# Fitting a minibinder to the helical face of an MpsC family protein

How do you hold on to a surface that is greasy in the middle and polar around the edges? That is the problem posed by our target, a Na-translocating system protein of the MpsC family from Oceanospirillales. Its site offers leucines and tyrosines to pack against, bordered by charged side chains that are costly to take out of water.

The target sequence is: MSSIGEFKQELIKDYNVINNKVFGIGAVRQRVEIHDEKLVIIAENKRVPSLSYLKAIDNHTGELANHYLVQGLKKELLDVLTTKYNFDVNAIFKDYDVKAELSCTVIILKKHVHEYLMS

Our starting minibinder, 73 residues long, is: DEDLDRLFSVIRRLLDAMEKRINGGWKLSAANRRTLSTLLRLLDYVEDDDDDEGADEVDFLRERAEEIFRRAA

In silico complex, binder last:
Amino acid sequence: MSSIGEFKQELIKDYNVINNKVFGIGAVRQRVEIHDEKLVIIAENKRVPSLSYLKAIDNHTGELANHYLVQGLKKELLDVLTTKYNFDVNAIFKDYDVKAELSCTVIILKKHVHEYLMS
Amino acid sequence: DEDLDRLFSVIRRLLDAMEKRINGGWKLSAANRRTLSTLLRLLDYVEDDDDDEGADEVDFLRERAEEIFRRAA
């Protein structure tokens, strides 16, 4: 298993790859916080131009598209967490503040994060 | 159903606009190319969530988006 610092750096890399793949825009200034069984990722993300365009055509359709993209991101993140890191994931939450251009992702594991990293 | 049909209709309108630019001899902007990539991802996630409903439309739209992407490369 890797050190905590190495784990955080690798998770940020994986998160950014997924975020860019799903939304076409990379994130900047990502930070990972560890709090018992919780992983918190705060990132600066520019607004997604394709979603803005869809919402301008039809706001309801744009929101539906956003829903599918977020669900897809969660699915891809879950796959990485389980296959690469061997984590038992309880839940993933994700939200985005348009004005601040900040995203927050909270990953709840079934055990303390340190238990996974020290085995 | 009605939500998916509306989503497909909006995607078709976007593809129509991009195709019109390419047919007119214009290149797609970097932003438009990223939009195509996002649309391809969106279609994959829609198909994964709904195995039976809209599968033919997803396949049609995906193939069309991929063709536009290739022509824009």

Every structure and outcome here is a computational prediction, and none comes from an assay.

The binder begins with two helices against the site. On helix 1, L7, V10 and L14 follow a target stripe from Y68 to Y53, while D3 and R6 meet the target's H60 and D58. On helix 2, L42 and Y45 lie against target Y68 and L69. Each trial edits the binder and is compared with the current lead, which for now is this starting design.

## The faces of helices 1 and 2

Trial 1 is D3S+Y45R, and its predicted outcome for target engagement is a loss. Binder D3 hydrogen-bonds to target H60, while Y45 packs against target V22, Y68, L69 and G72 and hydrogen-bonds to E76. The variant has no dependable pose, so we can only infer that serine's short reach or the missing ring matters.

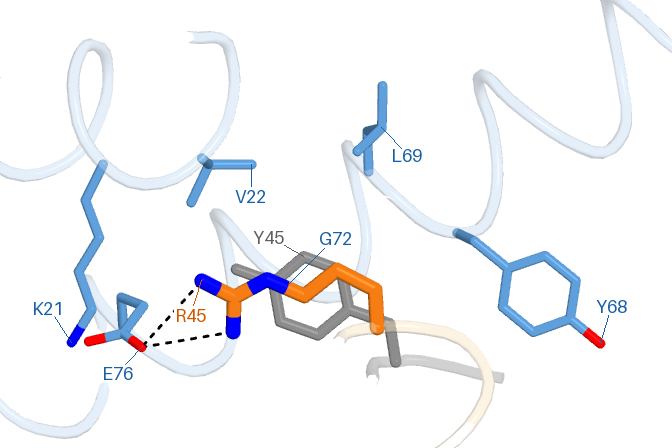
Y45R beside target K21, V22, Y68, L69, G72 and E76, with the old side chain gray, the new one orange and target residues blue. Only one of the repeated predictions is pictured each time, with dashes for its possible hydrogen bonds; the text counts only contacts that most of the models share.

Trial 2, R6Q+V10A+L42F, is computed to be far worse than the current lead. It removes the charge that pairs with target D58, trims the valine resting on target L54, I57 and T61, and puts a bulky ring where leucine meets target A65, Y68 and L69. No clear binding mode emerges, and any of these edits could be responsible.

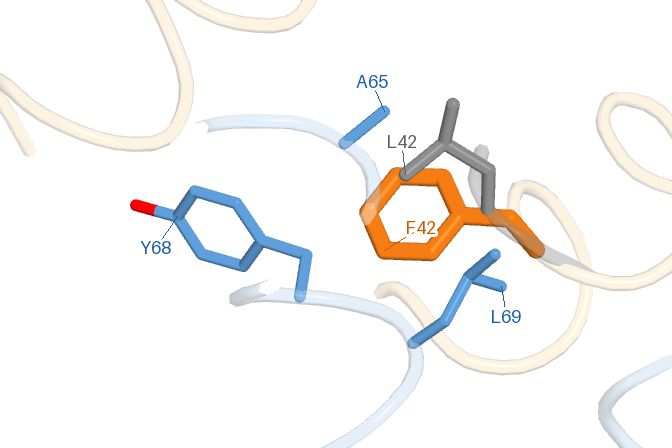
L42F with target A65, Y68 and L69.

In trial 3, the modelled effect of V10W+T35Q is reduced engagement. Both side chains grow, at spots where compact residues sit against the target's L54, I57 and T61 and its S50. Crowding is plausible, though the pose is too uncertain to show it.

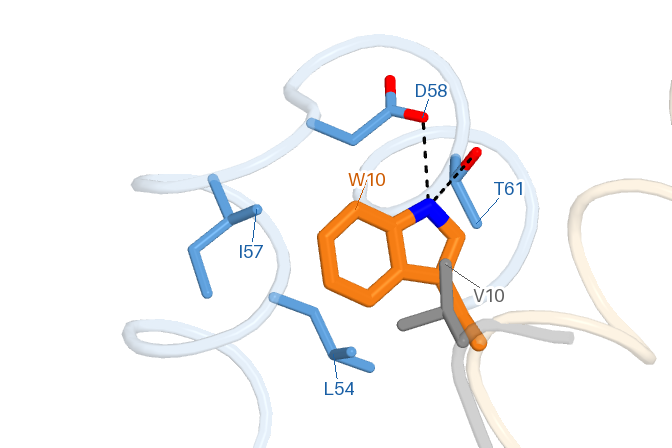
V10W among target L54, I57, D58 and T61.

Trial 4 brings L14A+T35A, and the expected outcome is a loss of binding. Binder L14 covers target Y53, L54 and I57, and T35 touches target S50. Alanine offers less surface at both places, but without a reliable pose we cannot separate the effects.

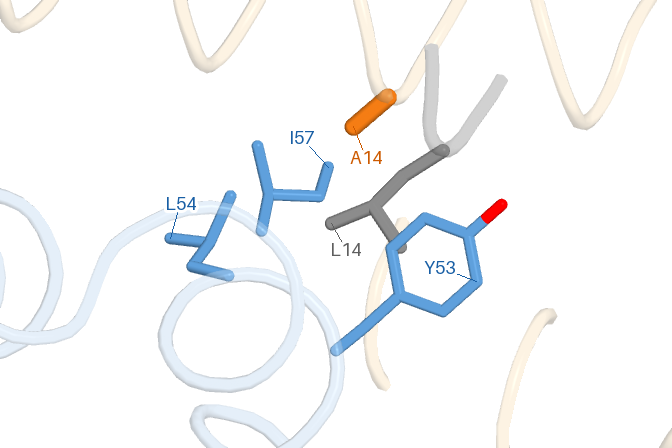
L14A facing target Y53, L54 and I57.

Here is what G54Y+I68V does in trial 5: it leaves predicted affinity about the same. Binder position 54 is in a loop and position 68 in helix 3. Neither keeps steady contact with the target before or after, which probably explains the indifference. We do not carry these edits forward.

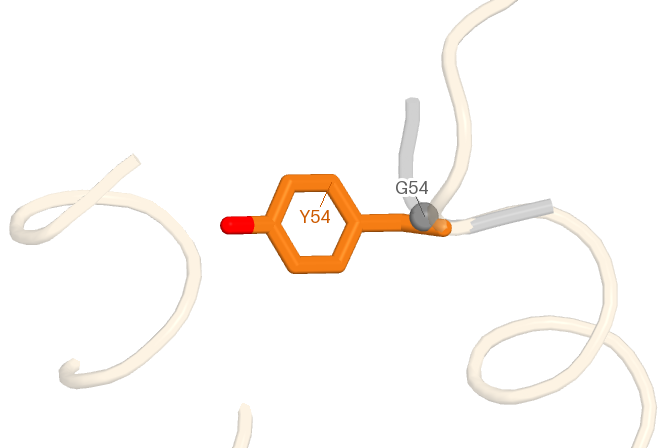
G54Y, with no target residue near enough to draw.

Trial 6 is T38S+L42S, and the predicted outcome for engagement is a loss. Binder T38 packs on target S50 and L69, next to L42 on its nonpolar patch. Serines would leave that patch poorly covered, a likely reason why the variant cannot be placed with confidence.

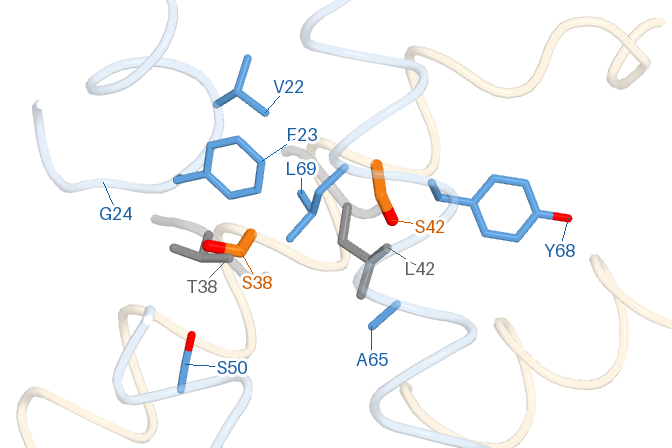
T38S and L42S near target V22, F23, G24, S50, A65, Y68 and L69.

Trial 7, D3Q+L7E, comes out roughly equivalent to the current lead in the calculation. Binder Q3 only grazes target H60, and E7 lies against target H60 and L64, giving up leucine's contacts with T61 and Y68. The pose shifts: binder R6 loses its salt bridge, while T35 reaches target Y53 and T38 hydrogen-bonds to target S50. The new contacts may offset the lost ones. The current lead stays.

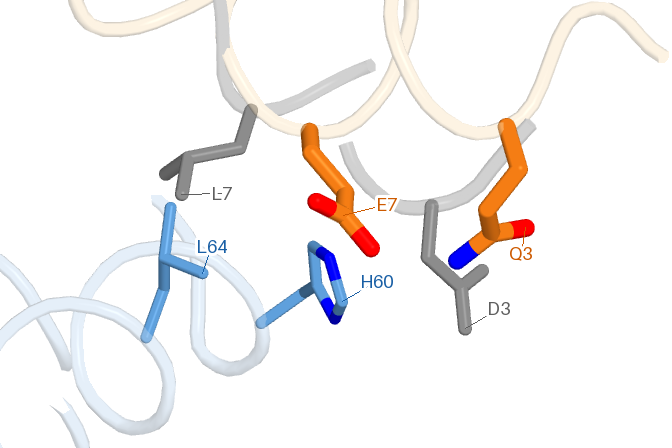
L7E and D3Q by target H60 and L64, with the old binder laid onto the new pose.

In trial 8, the computed effect of T35H+L42F is sharply reduced engagement. Rings replace the threonine by target S50 and the leucine by target A65, Y68 and L69, and no convincing pose remains. L42F also figured in the large loss of trial 2, which suggests a poor fit without proving one.

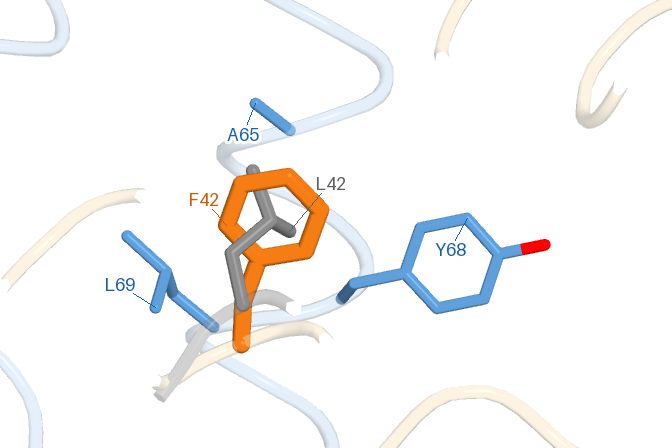
L42F against target A65, Y68 and L69.

Trial 9 brings R6K+T38K+D49S, and the expected outcome is a large loss of binding. Lysine keeps the charge at binder position 6, but at 38 it introduces a long, charged chain beside target S50 and L69. Binder D49, which leans on target Y68, also shrinks. Burying that lysine could be costly, though the pose is unresolved.

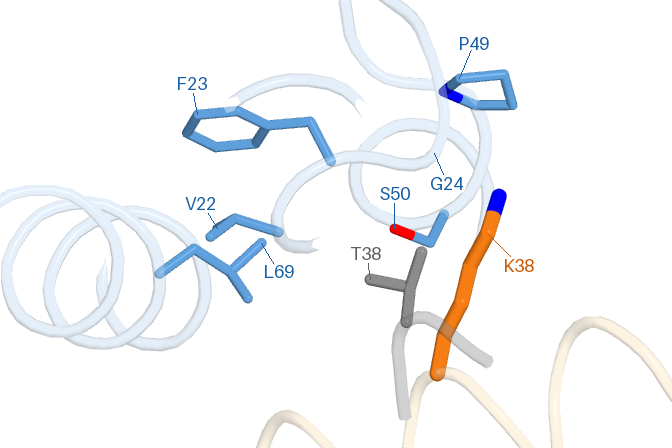
T38K near target V22, F23, G24, P49, S50 and L69.

Here is what L7E+L42P+D48K does in trial 10: it greatly lowers predicted affinity. Both leucines that touch target Y68 are gone, proline threatens helix 2, and binder position 48 now matches the charge of its former partner, target K75. There is no trustworthy pose. Since L7E was tolerated in trial 7, suspicion falls more on the other two.

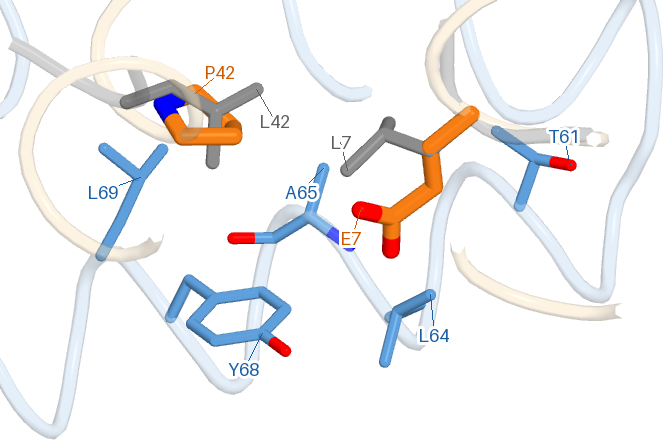
L7E and L42P by target T61, L64, A65, Y68 and L69, with the variant laid onto the earlier design's pose.

## Along the target helix from D58 to K75

Trial 11 is V10T+D49F, and the predicted outcome for engagement is an improvement. Binder T10 keeps valine's branched shape and its packing on target L54 and I57, though it leaves T61. Where aspartate touched just target Y68, F49 spreads across Y68, Q71, G72 and K75. Glycine has no side chain to get in a ring's way, so this broader coverage is a plausible source of the gain, although the edits come together. This becomes the current lead.

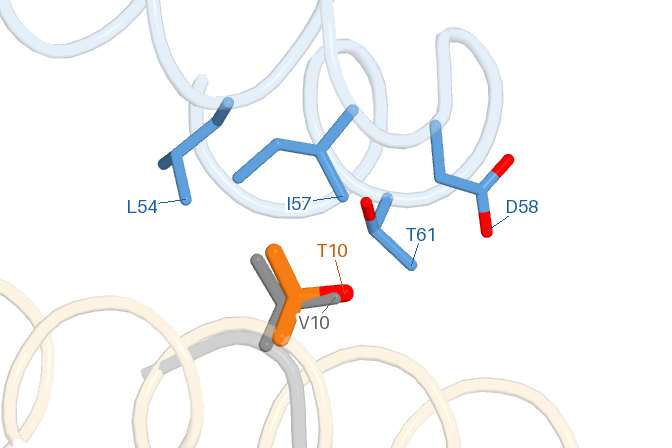
V10T with target L54, I57, D58 and T61.

Trial 12, R6Q+L39H, is computed to be far worse than the current lead. Binder Q6 merely brushes target D58 and T61, where arginine made a salt bridge to D58 and packed on H60. Binder H39, like the leucine before it, hardly meets the target. Binder L7 also slips off target Y68. The missing salt bridge may contribute, but trial 7 lost it without a penalty.

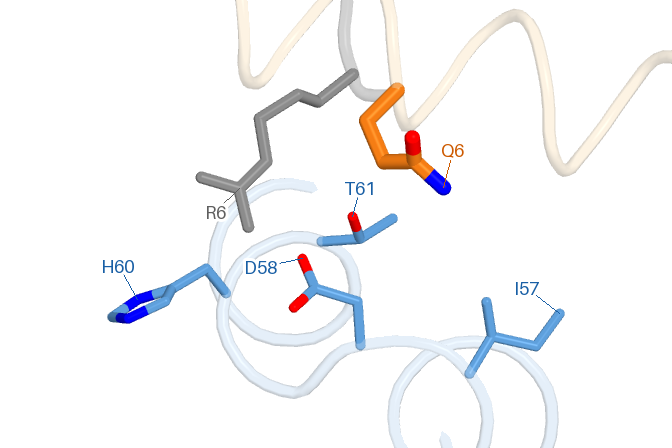
R6Q beside target I57, D58, H60 and T61.

In trial 13, the modelled effect of L14R+L42M is reduced engagement. Binder L14 makes only light contact in this lead, and R14 does pack on target I57, while M42 keeps leucine's partners, target A65, Y68 and L69. Around them, however, binder T10 leaves target I57 and T38 leaves target L69. Perhaps the longer chains unsettle their neighbours; their own contacts do not explain the loss.

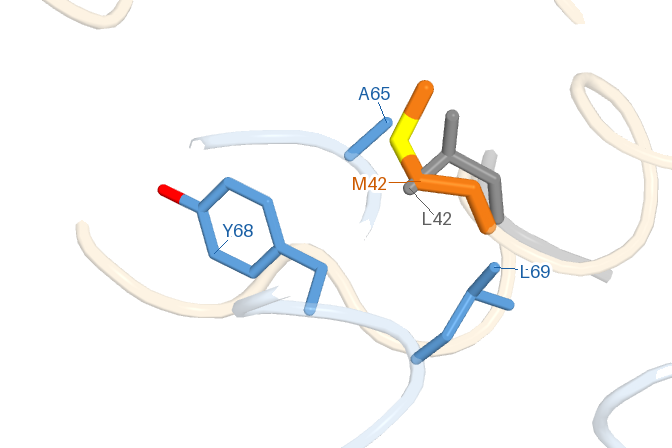
L42M with target A65, Y68 and L69.

## The patches around target Y53 and Y68

Trial 14 brings T35A+D50N, and the expected outcome is a gain in binding. Binder A35 still packs on target S50 and Y53, and binder M18 now reaches Y53 too. Binder N50 keeps aspartate's hydrogen bond to target Y68, without the charge or the packing. A smaller residue at 35 may let the helices settle closer, though either edit could be helping. Both enter the current lead. Notice that T35A was also part of the loss in trial 4, paired with L14A.

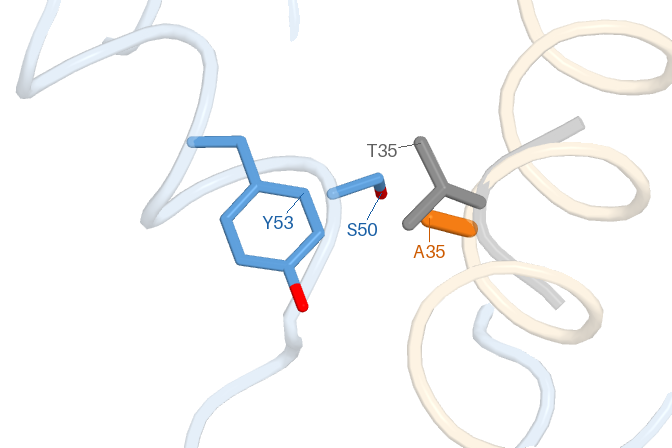
T35A against target S50 and Y53.

Here is what L7M+W26E+A31Y does in trial 15: it raises predicted affinity. Binder M7 retains target T61, L64 and Y68 and adds A65. Binder Y31 packs on target P49 and Y53, which alanine scarcely reached, and loop position 26 has no steady contact either way. A flexible methionine and a ring against proline and tyrosine both plausibly improve the fit. All three edits join the current lead.

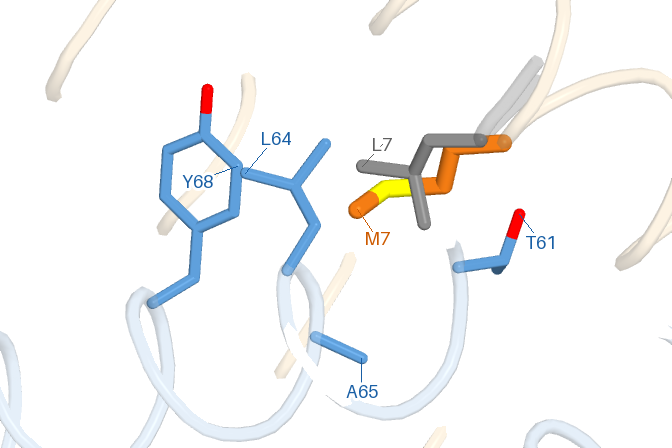
L7M among target T61, L64, A65 and Y68.

Trial 16 is L14A+R34D, and the predicted outcome for engagement is a loss. Binder A14 keeps target Y53 but lets go of L54, while position 34 is marginal before and after. Binder Y31 and N32 also lose their hold on target Y53. The leucine may support this whole cluster, though the charge reversal could contribute.

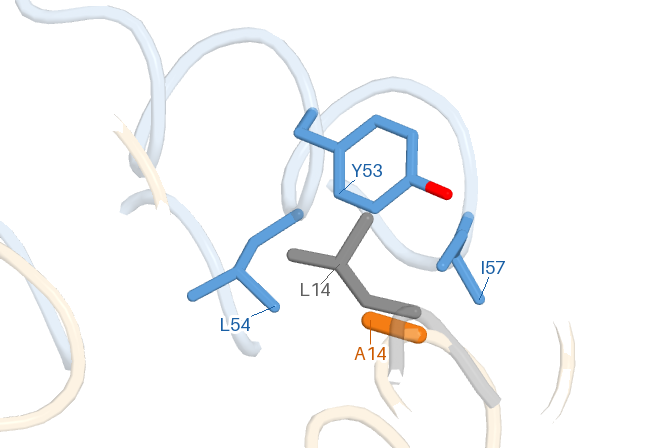
L14A near target Y53, L54 and I57.

Trial 17, I11F+L42N+F49W, is computed to be far worse than the current lead. Binder F11 makes no lasting contact, and W49 covers the same target residues as phenylalanine. Binder N42 abandons target A65, Y68 and L69, and instead hydrogen-bonds to target S50 and the backbone of V22 and F23. Those bonds probably fail to repay the lost nonpolar packing.

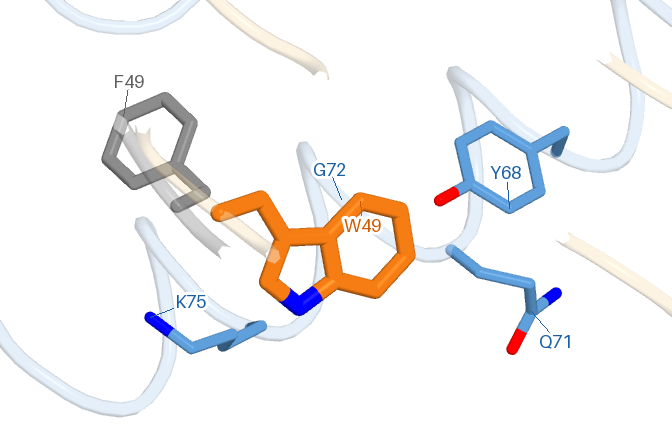
F49W by target Y68, Q71, G72 and K75, with the old binder laid onto the new pose.

In trial 18, the modelled effect of D3E+R6G+F49I is reduced engagement. Binder E3 preserves the hydrogen bond to target H60, but G6 gives up the salt bridge to D58, and glycine tends to loosen a helix. Binder I49 reaches only target Y68, losing Q71, G72 and K75. Either sacrifice could account for the result.

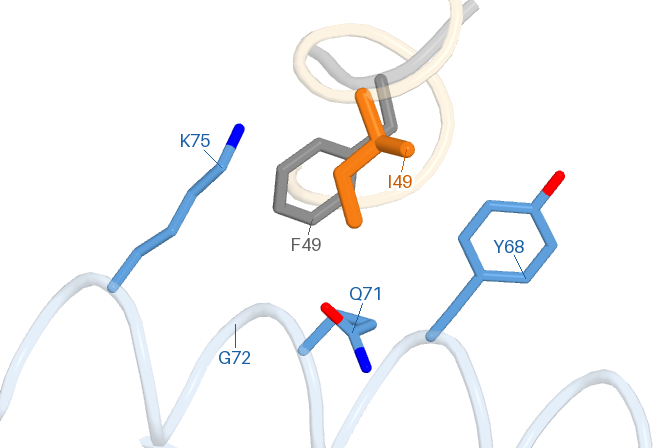
F49I with target Y68, Q71, G72 and K75.

Trial 19 brings T10V+L14A, and the expected outcome is a loss of binding. In the current lead, binder T10 hydrogen-bonds to target T61; valine packs there but cannot make that bond. Binder A14 again loses target L54, and Y31 and N32 again lose contacts with target Y53. The echo of trial 16 points toward L14A, though it is never tried alone.

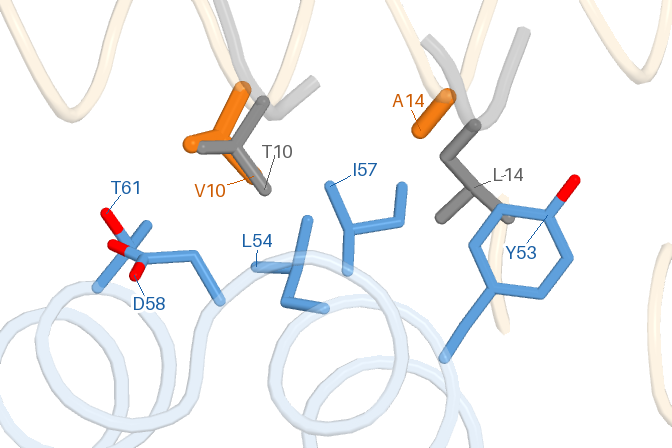
T10V and L14A along target Y53, L54, I57, D58 and T61.

## What this target wants

The best design overall is the lead from trial 15, carrying L7M+V10T+W26E+A31Y+T35A+D49F+D50N. It is predicted to bind far better than the start, with a confidently modelled interface.

Its sequence is: DEDLDRMFSTIRRLLDAMEKRINGGEKLSAYNRRALSTLLRLLDYVEDFNDDEGADEVDFLRERAEEIFRRAA

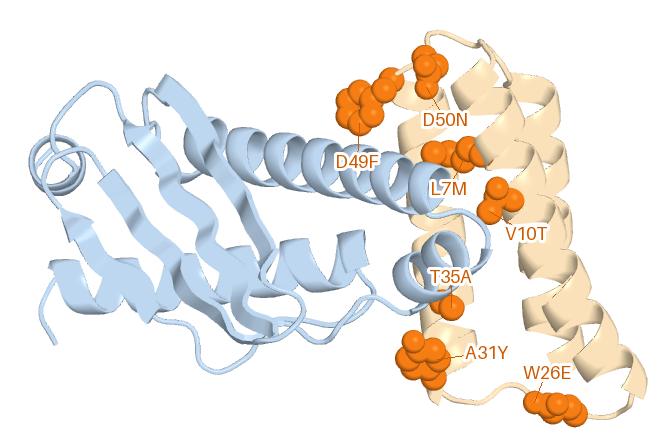
The whole final complex, with the target pale blue, the binder pale orange and side chains that differ from the start as orange spheres.

Because edits always come in groups, these preferences are inferences. In the centre, the predictions favor nonpolar side chains of moderate size: binder L42 on target A65, Y68 and L69, with M7 alongside. Every variant replacing L42 fares worse in the modelling. They also favor compact residues where the chains come close, namely binder T10 by target I57 and T61, and A35 and T38 by target S50.

At the ends of the site, the predictions favor aromatic rings. Binder F49 and Y45 flank target G72, while Y31 covers target P49 and Y53, with L14, M18 and N32 also gathered around Y53. Polar partners complete the rim: binder R6 for target D58, D3 for H60, N50 for Y68 and the Y45 hydroxyl for E76.

The predictions argue against rings, polar residues or proline at binder position 42, against bulk at 10, 35 and 38, and against trimming L14 or giving up R6. What they favor is a snug nonpolar centre, rings over both ends, and charges kept at the edge beside a complementary partner.